Biochemist: The target is a PaaD-like protein (DUF59) from Actinomycetota, involved in Fe-S cluster assembly: MSTTDPITGWPTEDTDEAFEARQDGSENPFSDAEVDENGVATPAACREAMKAVLDPEIGLNVVDLGLVYEIVVNDNTAHMRMTLTSMGCPLTELIHQQATLVLTRLPGIDDAEVEFVFSPPWTTDMIDPDAKEELRAMGFNV

The starting design is an 89-residue minibinder: SGAIERDGREVLRIAEEAVREFPGYAPYLLRKMEVVRALLRRPGARPTAYEDIRLRSFLQLMNFLASKNPRYRAGYRALLRFGRRKAAQ

The two are predicted to dock like this:
């Protein structure tokens, strides 16, 4: 049941079983997520789970980049408003698929709806302060 | 000793196929391929933090492509081996 090497941050298995688990979400690190009184994952748990989704351009997770504006949970559906650092049709498809895989693995979440918005405009002030320091150390002007 | 280099070259071969099959992802694929090429030119060197982040996002992209066409599962596996071993150097 190994998931991620604690030193490298990379997945620890490359077997067909591990690959299948990643595709269908059988490897579920969110099984102990925060839930409400009905056993349904809270918006905070959804936000935490979204840290598994990486911005394909920058490579840091979408939450630390400040791209996830709002998450609400209604009727076993997670509704997320988020933005992208640049507009791209293929990027929205990739992010939507990853978000759906992640959020529907949470307790009581049967479906996910992702709305990509560009208001308010994203700025670098929205980046998590620790992530901003990391980006600066890598040479990003943020 | 040559296994890391073979995995890196396999990633590049498969990613070239992906560029042709998924032209909308070509800019992202090509940038990630350059990271692999740079690391192949520096055998034994550990990736910088920037390179490691790019490789991990490459793994996510390859996983996504494999969900659309299972032939890219081999690319995912080669990239996983390459990235893990490089990160451990």
């Amino acid at each position: 049941m190994s998931t991620t090497d604690p030193i490298t941050g990379w997945p620890t298995e490359d077997t067909d079983e591990a690959f299948e688990a990643r595709q269908d979400g059988s490897e579920n690190p969110f099984s102990d997520a925060e839930v409400d009184e009905n056993g349904v994952a809270t918006p905070a748990a959804c936000r935490e789970a979204m840290k598994a989704v990486l911005d394909p351009e920058i490579g840091l997770n979408v939450v630390d980049l400040g791209l996830v504006y709002e998450i609400v949970v209604n009727d076993n559906t997670a509704h997320m408003r988020m933005t992208l650092t640049s507009m791209g049709c293929p990027l929205t498809e990739l992010i939507h698929q990853q978000a759906t895989l992640v959020l529907t693995r949470l307790p009581g979440i049967d479906d996910a709806e992702v709305e990509f918005v560009f208001s308010p405009p994203w700025t670098t002030d929205m980046i998590d302060p620790d992530a901003k320091e990391e980006l600066r150390a890598m040479g990003f002007n943020v | 000793s040559g296994a890391i280099e073979r995995d890196g070259r396999e990633v590049l071969r498969i990613a070239e196929e992906a560029v042709r099959e998924f032209p909308g992802y070509a800019p992202y694929l090509l940038r990630k391929m350059e990271v692999v090429r740079a690391l192949l030119r520096r055998p034994g060197a550990r990736p910088t933090a920037y390179e490691d982040i790019r490789l991990r996002s490459f793994l996510q992209l390859m996983n996504f492509l494999a969900s659309k066409n299972p032939r890219y599962r081999a690319g995912y596996r080669a990239l996983l081996r390459f990235g893990r071993r490089k990160a451990a150097q």

Where do they meet?

Structural biologist: The binder's third and fourth helices, helped by its second, cover three target regions: Trp10 through acidic Asp14 to Phe19, Arg22 and Gln23; the Leu54 to Leu60 loop with nearby Met138 and Phe140; and the helix around Leu94. All structures and effects on binding here are computed predictions, not measurements.

Biochemist: The first step changes binder leucine 61 to tyrosine and arginine 73 to lysine. What happens?

Structural biologist: The pair underperforms in silico, so the start stays. Leu61 grazes target Leu94, while Arg73 lies against target Phe19 and forms salt bridges with Asp16 and Glu20. The variant cannot be placed reliably, and neither mutation can be singled out.

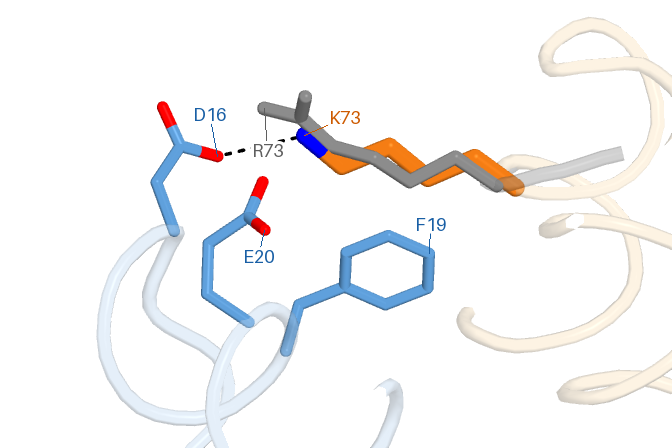
Arginine 73 to lysine, with the old side chain gray, the new one orange, and target Asp16, Phe19 and Glu20 blue. Here and below, any dashes link polar atoms that lie close in one sampled model; the text counts only contacts that most of the models share.

Biochemist: And asparagine 63 to glutamate?

Structural biologist: That is expected to enhance affinity and is carried forward. Glutamate keeps a hydrogen bond to target Gln23 and adds a salt bridge with Arg22. Pairing with that positive charge probably explains the gain.

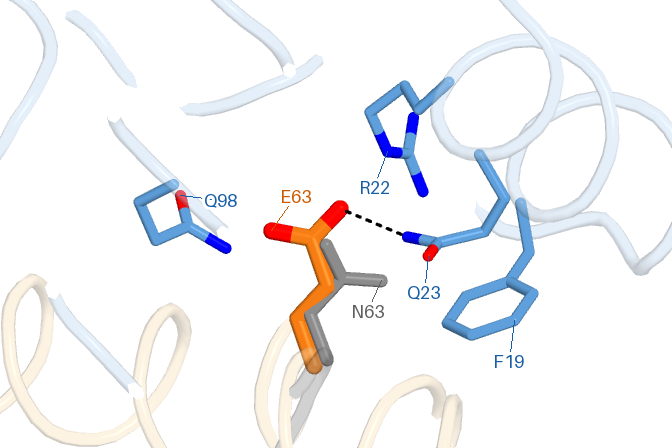
Asparagine 63 to glutamate, beside target Phe19, Arg22, Gln23 and Gln98.

Biochemist: What about serine 67 to valine?

Structural biologist: It outperforms the best design so far in silico and is kept. Both residues only brush target Phe19, Gln23 and Gln97, so local contacts don't explain it. Elsewhere, binder Glu63 settles against target Phe19, and binder Gln60 against target Leu94.

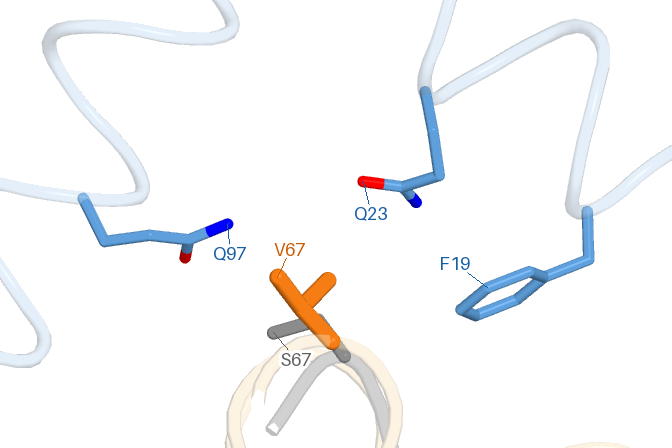
Serine 67 to valine, near target Phe19, Gln23 and Gln97.

Biochemist: Glutamine 60 to isoleucine, with arginine 81 to histidine?

Structural biologist: Together they are expected to reduce affinity sharply and are dropped. Gln60 hydrogen-bonds to the backbone of target Leu54, and Arg81 touches target Asp14. Isoleucine's side chain cannot make that bond, which may matter, but the variant has no dependable structure to check.

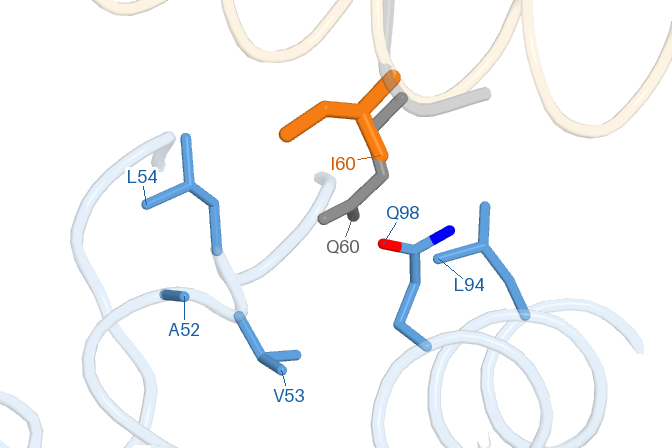
Glutamine 60 to isoleucine, with target Leu54, Leu94 and Gln98.

Biochemist: How do isoleucine 53 to serine and phenylalanine 64 to lysine fare?

Structural biologist: They underperform badly in silico and are set aside. Ile53 rests on target Gly59, Leu60 and Met138, and Phe64 on target Glu93, Leu94 and Gln97. Making both hydrophobic residues polar plausibly costs packing, though the new arrangement is uncertain.

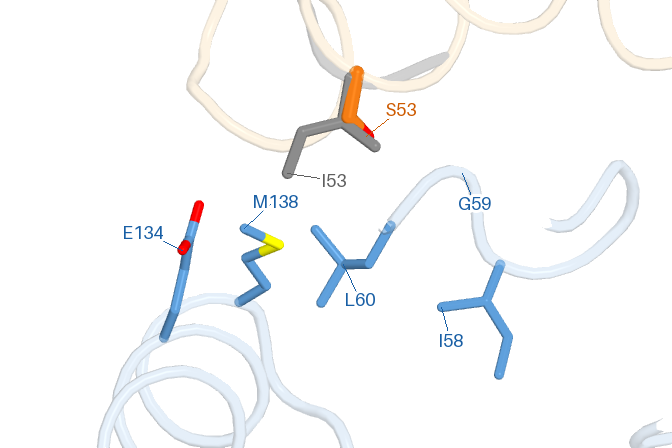
Isoleucine 53 to serine, overlaid on the earlier design's pose, near target Gly59, Leu60 and Met138.

Biochemist: Leucine 55 to lysine, plus glutamate 63 to glutamine?

Structural biologist: This step is expected to reduce affinity and isn't kept. Lys55 gives up leucine's contact with target Trp10. Neutral Gln63 still hydrogen-bonds to target Gln98 but loses the Arg22 salt bridge and its hold on Phe19 and Gln23. Either mutation could be responsible.

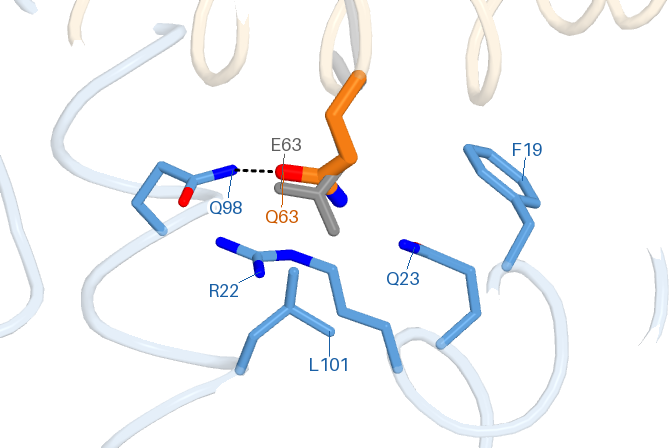
Glutamate 63 to glutamine, among target Phe19, Arg22, Gln23 and Gln98.

Biochemist: And glutamate 63 to tyrosine alone?

Structural biologist: It underperforms by a wide margin in silico, so glutamate stays. The ring contacts target Phe19, Arg22, Gln23 and Leu101, but the salt bridge is gone. Added packing apparently cannot replace the charge.

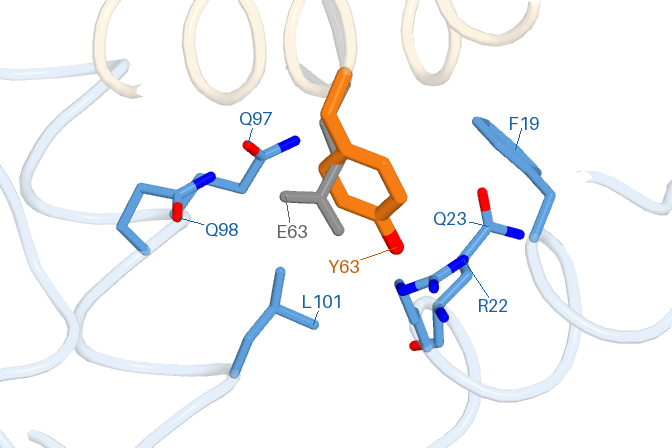
Glutamate 63 to tyrosine, with target Phe19, Arg22, Gln23 and Leu101.

Biochemist: What of tyrosine 76 to methionine with arginine 81 to lysine?

Structural biologist: They are expected to reduce affinity greatly, and neither is retained. Position 76 still touches target Phe19, and position 81 target Asp14, so those contacts don't explain the drop. An aromatic ring may suit Phe19 better, but that mutation isn't isolated.

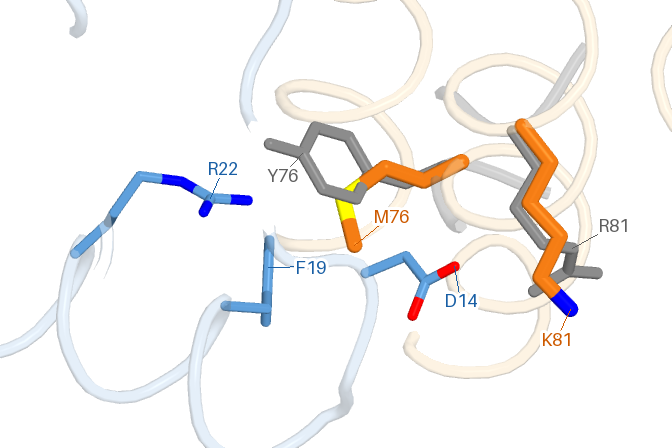
Tyrosine 76 to methionine and arginine 81 to lysine, beside target Asp14, Phe19 and Arg22.

Biochemist: Valine 67 to tyrosine?

Structural biologist: Tyrosine underperforms in silico, and valine remains. The ring leans on target Gln97, which valine only skims, while binder Glu63 loses its packing against target Arg22. Perhaps the bulk disturbs that neighbour.

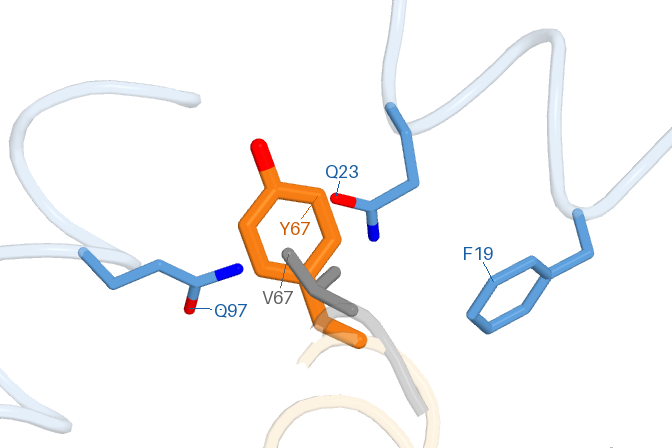
Valine 67 to tyrosine, near target Phe19, Gln23 and Gln97.

Biochemist: What does arginine 84 to glutamate do?

Structural biologist: It is expected to reduce affinity, so arginine stays. Arginine pairs with target Asp14 and hydrogen-bonds to the Thr12 backbone. Glutamate still touches target Trp10 but loses those links and approaches Asp5, where like charges probably repel.

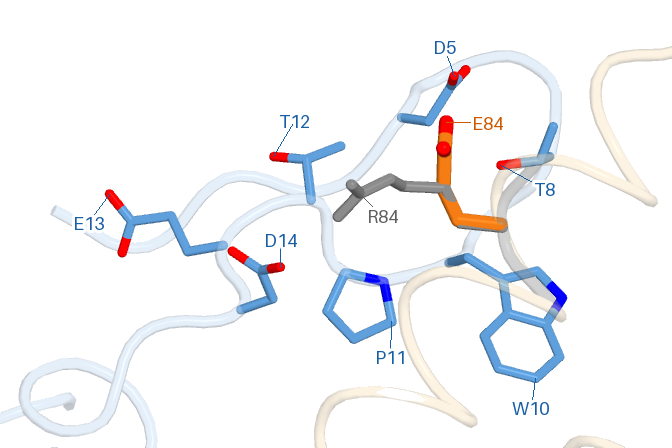
Arginine 84 to glutamate, with target Asp5, Trp10, Thr12 and Asp14.

Biochemist: Tyrosine 50 to leucine, together with alanine 66 to tryptophan?

Structural biologist: That pair underperforms severely in silico and is discarded. Tyr50 covers target Met138 and Phe140, and Ala66 sits against target Phe19. Lost aromatic packing or crowding by tryptophan could each hurt, but no trustworthy placement emerges.

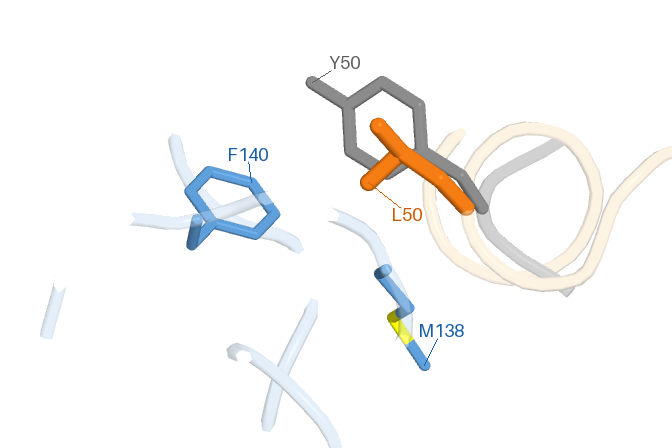
Tyrosine 50 to leucine, beside target Met138 and Phe140.

Biochemist: And glutamate 63 to tryptophan?

Structural biologist: It is expected to reduce affinity steeply, leaving glutamate in place. Its contacts cannot be assigned with confidence. Like tyrosine, it is large and uncharged, probably a poor substitute for an acid facing target Arg22.

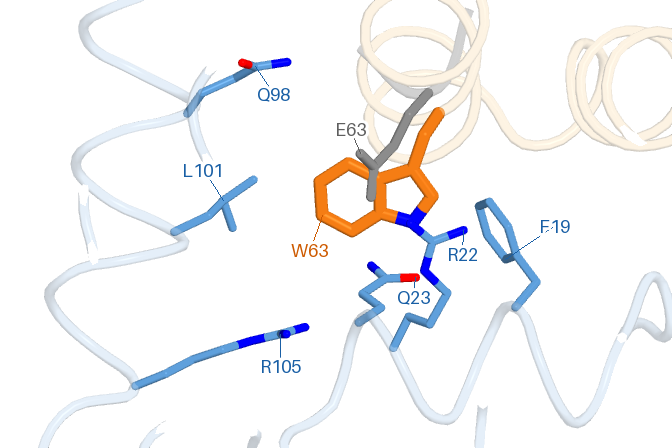
Glutamate 63 to tryptophan, near target Phe19, Arg22, Gln23 and Gln98.

Biochemist: How about arginine 54 to tyrosine with arginine 84 to glutamine?

Structural biologist: In silico they underperform heavily, and both are dropped. Arg54 lightly touches target Glu57 and Ile58, whereas tyrosine finds no stable partner. Gln84 still meets target Trp10 but loses the Asp14 salt bridge. The whole binder also shifts, so the cause is hard to assign.

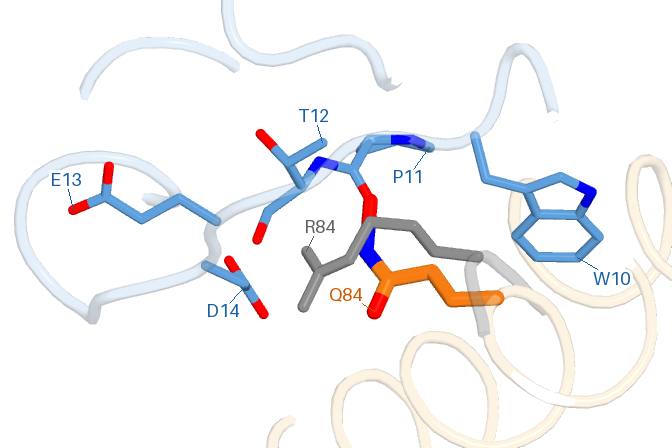
Arginine 84 to glutamine, with target Trp10, Pro11, Thr12 and Asp14.

Biochemist: Isoleucine 53 to alanine and serine 57 to alanine?

Structural biologist: This variant outperforms in silico and becomes the best design so far. Ala53 keeps only target Gly59, releasing Leu60 and Met138, while Ala57 nestles against target Pro56, which serine hardly reaches. Binder Arg54 gains a hydrogen bond to the target's Glu57 backbone. These gains, or alanine's preference for helices, may outweigh the lost packing.

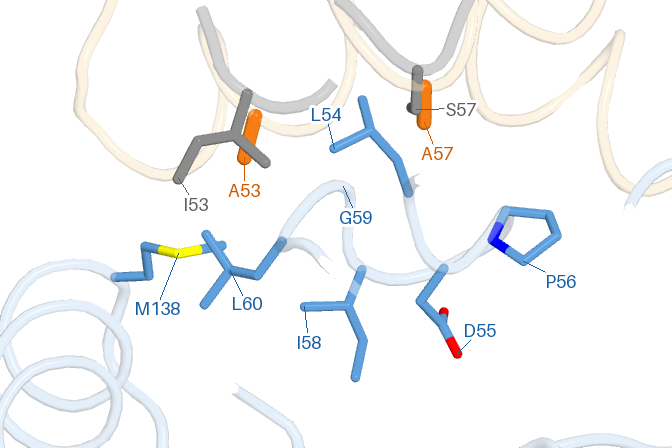
Isoleucine 53 to alanine and serine 57 to alanine, near target Pro56, Gly59, Leu60 and Met138.

Biochemist: Glycine 83 to isoleucine?

Structural biologist: Predicted affinity is essentially unchanged, so glycine stays. Isoleucine lies against target Trp10, which glycine scarcely meets, but binder Asp52, Leu55 and Arg84 lose their contacts with that residue. It looks like an even trade.

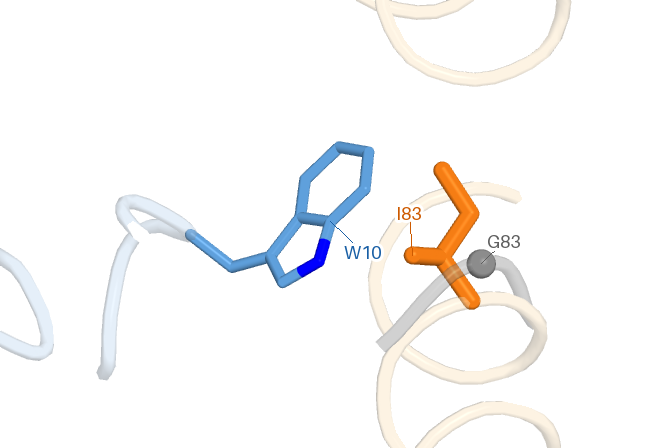
Glycine 83 to isoleucine, beside target Trp10.

Biochemist: And alanine 53 to methionine with arginine 54 to glutamine?

Structural biologist: They are expected to enhance affinity, and both are kept. Met53 reaches beyond target Gly59 to Leu60, Met138 and Phe140, a hydrophobic patch that should suit its flexible chain. Gln54 hydrogen-bonds to the target backbone at Ile58 instead of Glu57, while binder Ala57 loses its packing against target Pro56. The two mutations' contributions cannot be separated.

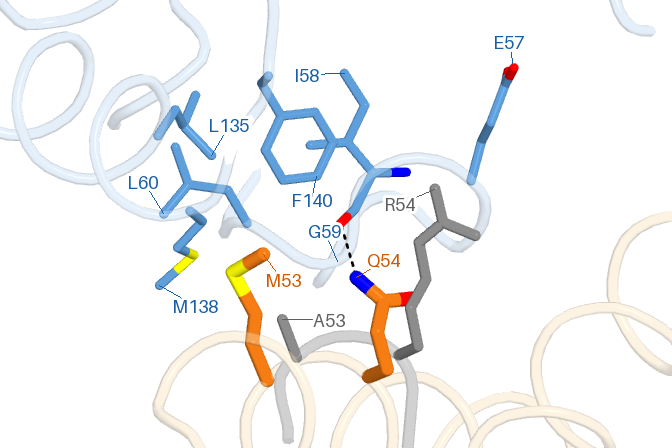
Alanine 53 to methionine and arginine 54 to glutamine, with target Ile58, Gly59, Leu60, Met138 and Phe140.

Biochemist: Which design is best overall?

Structural biologist: That one, which far outperforms the start in silico. It carries Met53, Gln54, Ala57, Glu63 and Val67: SGAIERDGREVLRIAEEAVREFPGYAPYLLRKMEVVRALLRRPGARPTAYEDMQLRAFLQLMEFLAVKNPRYRAGYRALLRFGRRKAAQ

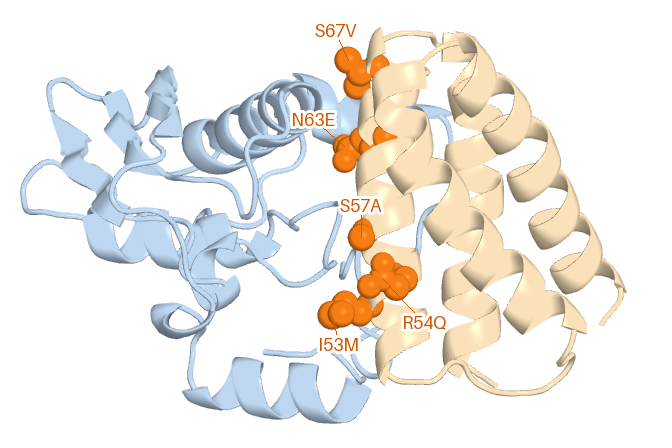
The final complex, with the target pale blue, the binder pale orange, and side chains that differ from the start as orange spheres.

Biochemist: So what does this target want from a binder?

Structural biologist: From single mutations, the predictions favor glutamate at binder position 63, facing target Arg22; arginine at 84, facing target Asp14; and valine over serine or tyrosine at 67.

Paired mutations give less certain support to methionine at 53, glutamine at 54 and alanine at 57 along the target's Leu54 to Leu60 loop, although alanine at 53 is tolerated. They also favor keeping the binder's aromatic Tyr50, Phe64 and Tyr76, hydrophobic Leu55 and Leu61, small Ala66, hydrogen-bonding Gln60, and Arg73 and Arg81 near the target's acids.

The predictions disfavor large aromatics at 63, negative charge at 84, and making 53 and 64 polar together. They favor added bulk only where it preserves the important charge pairs and packing already there.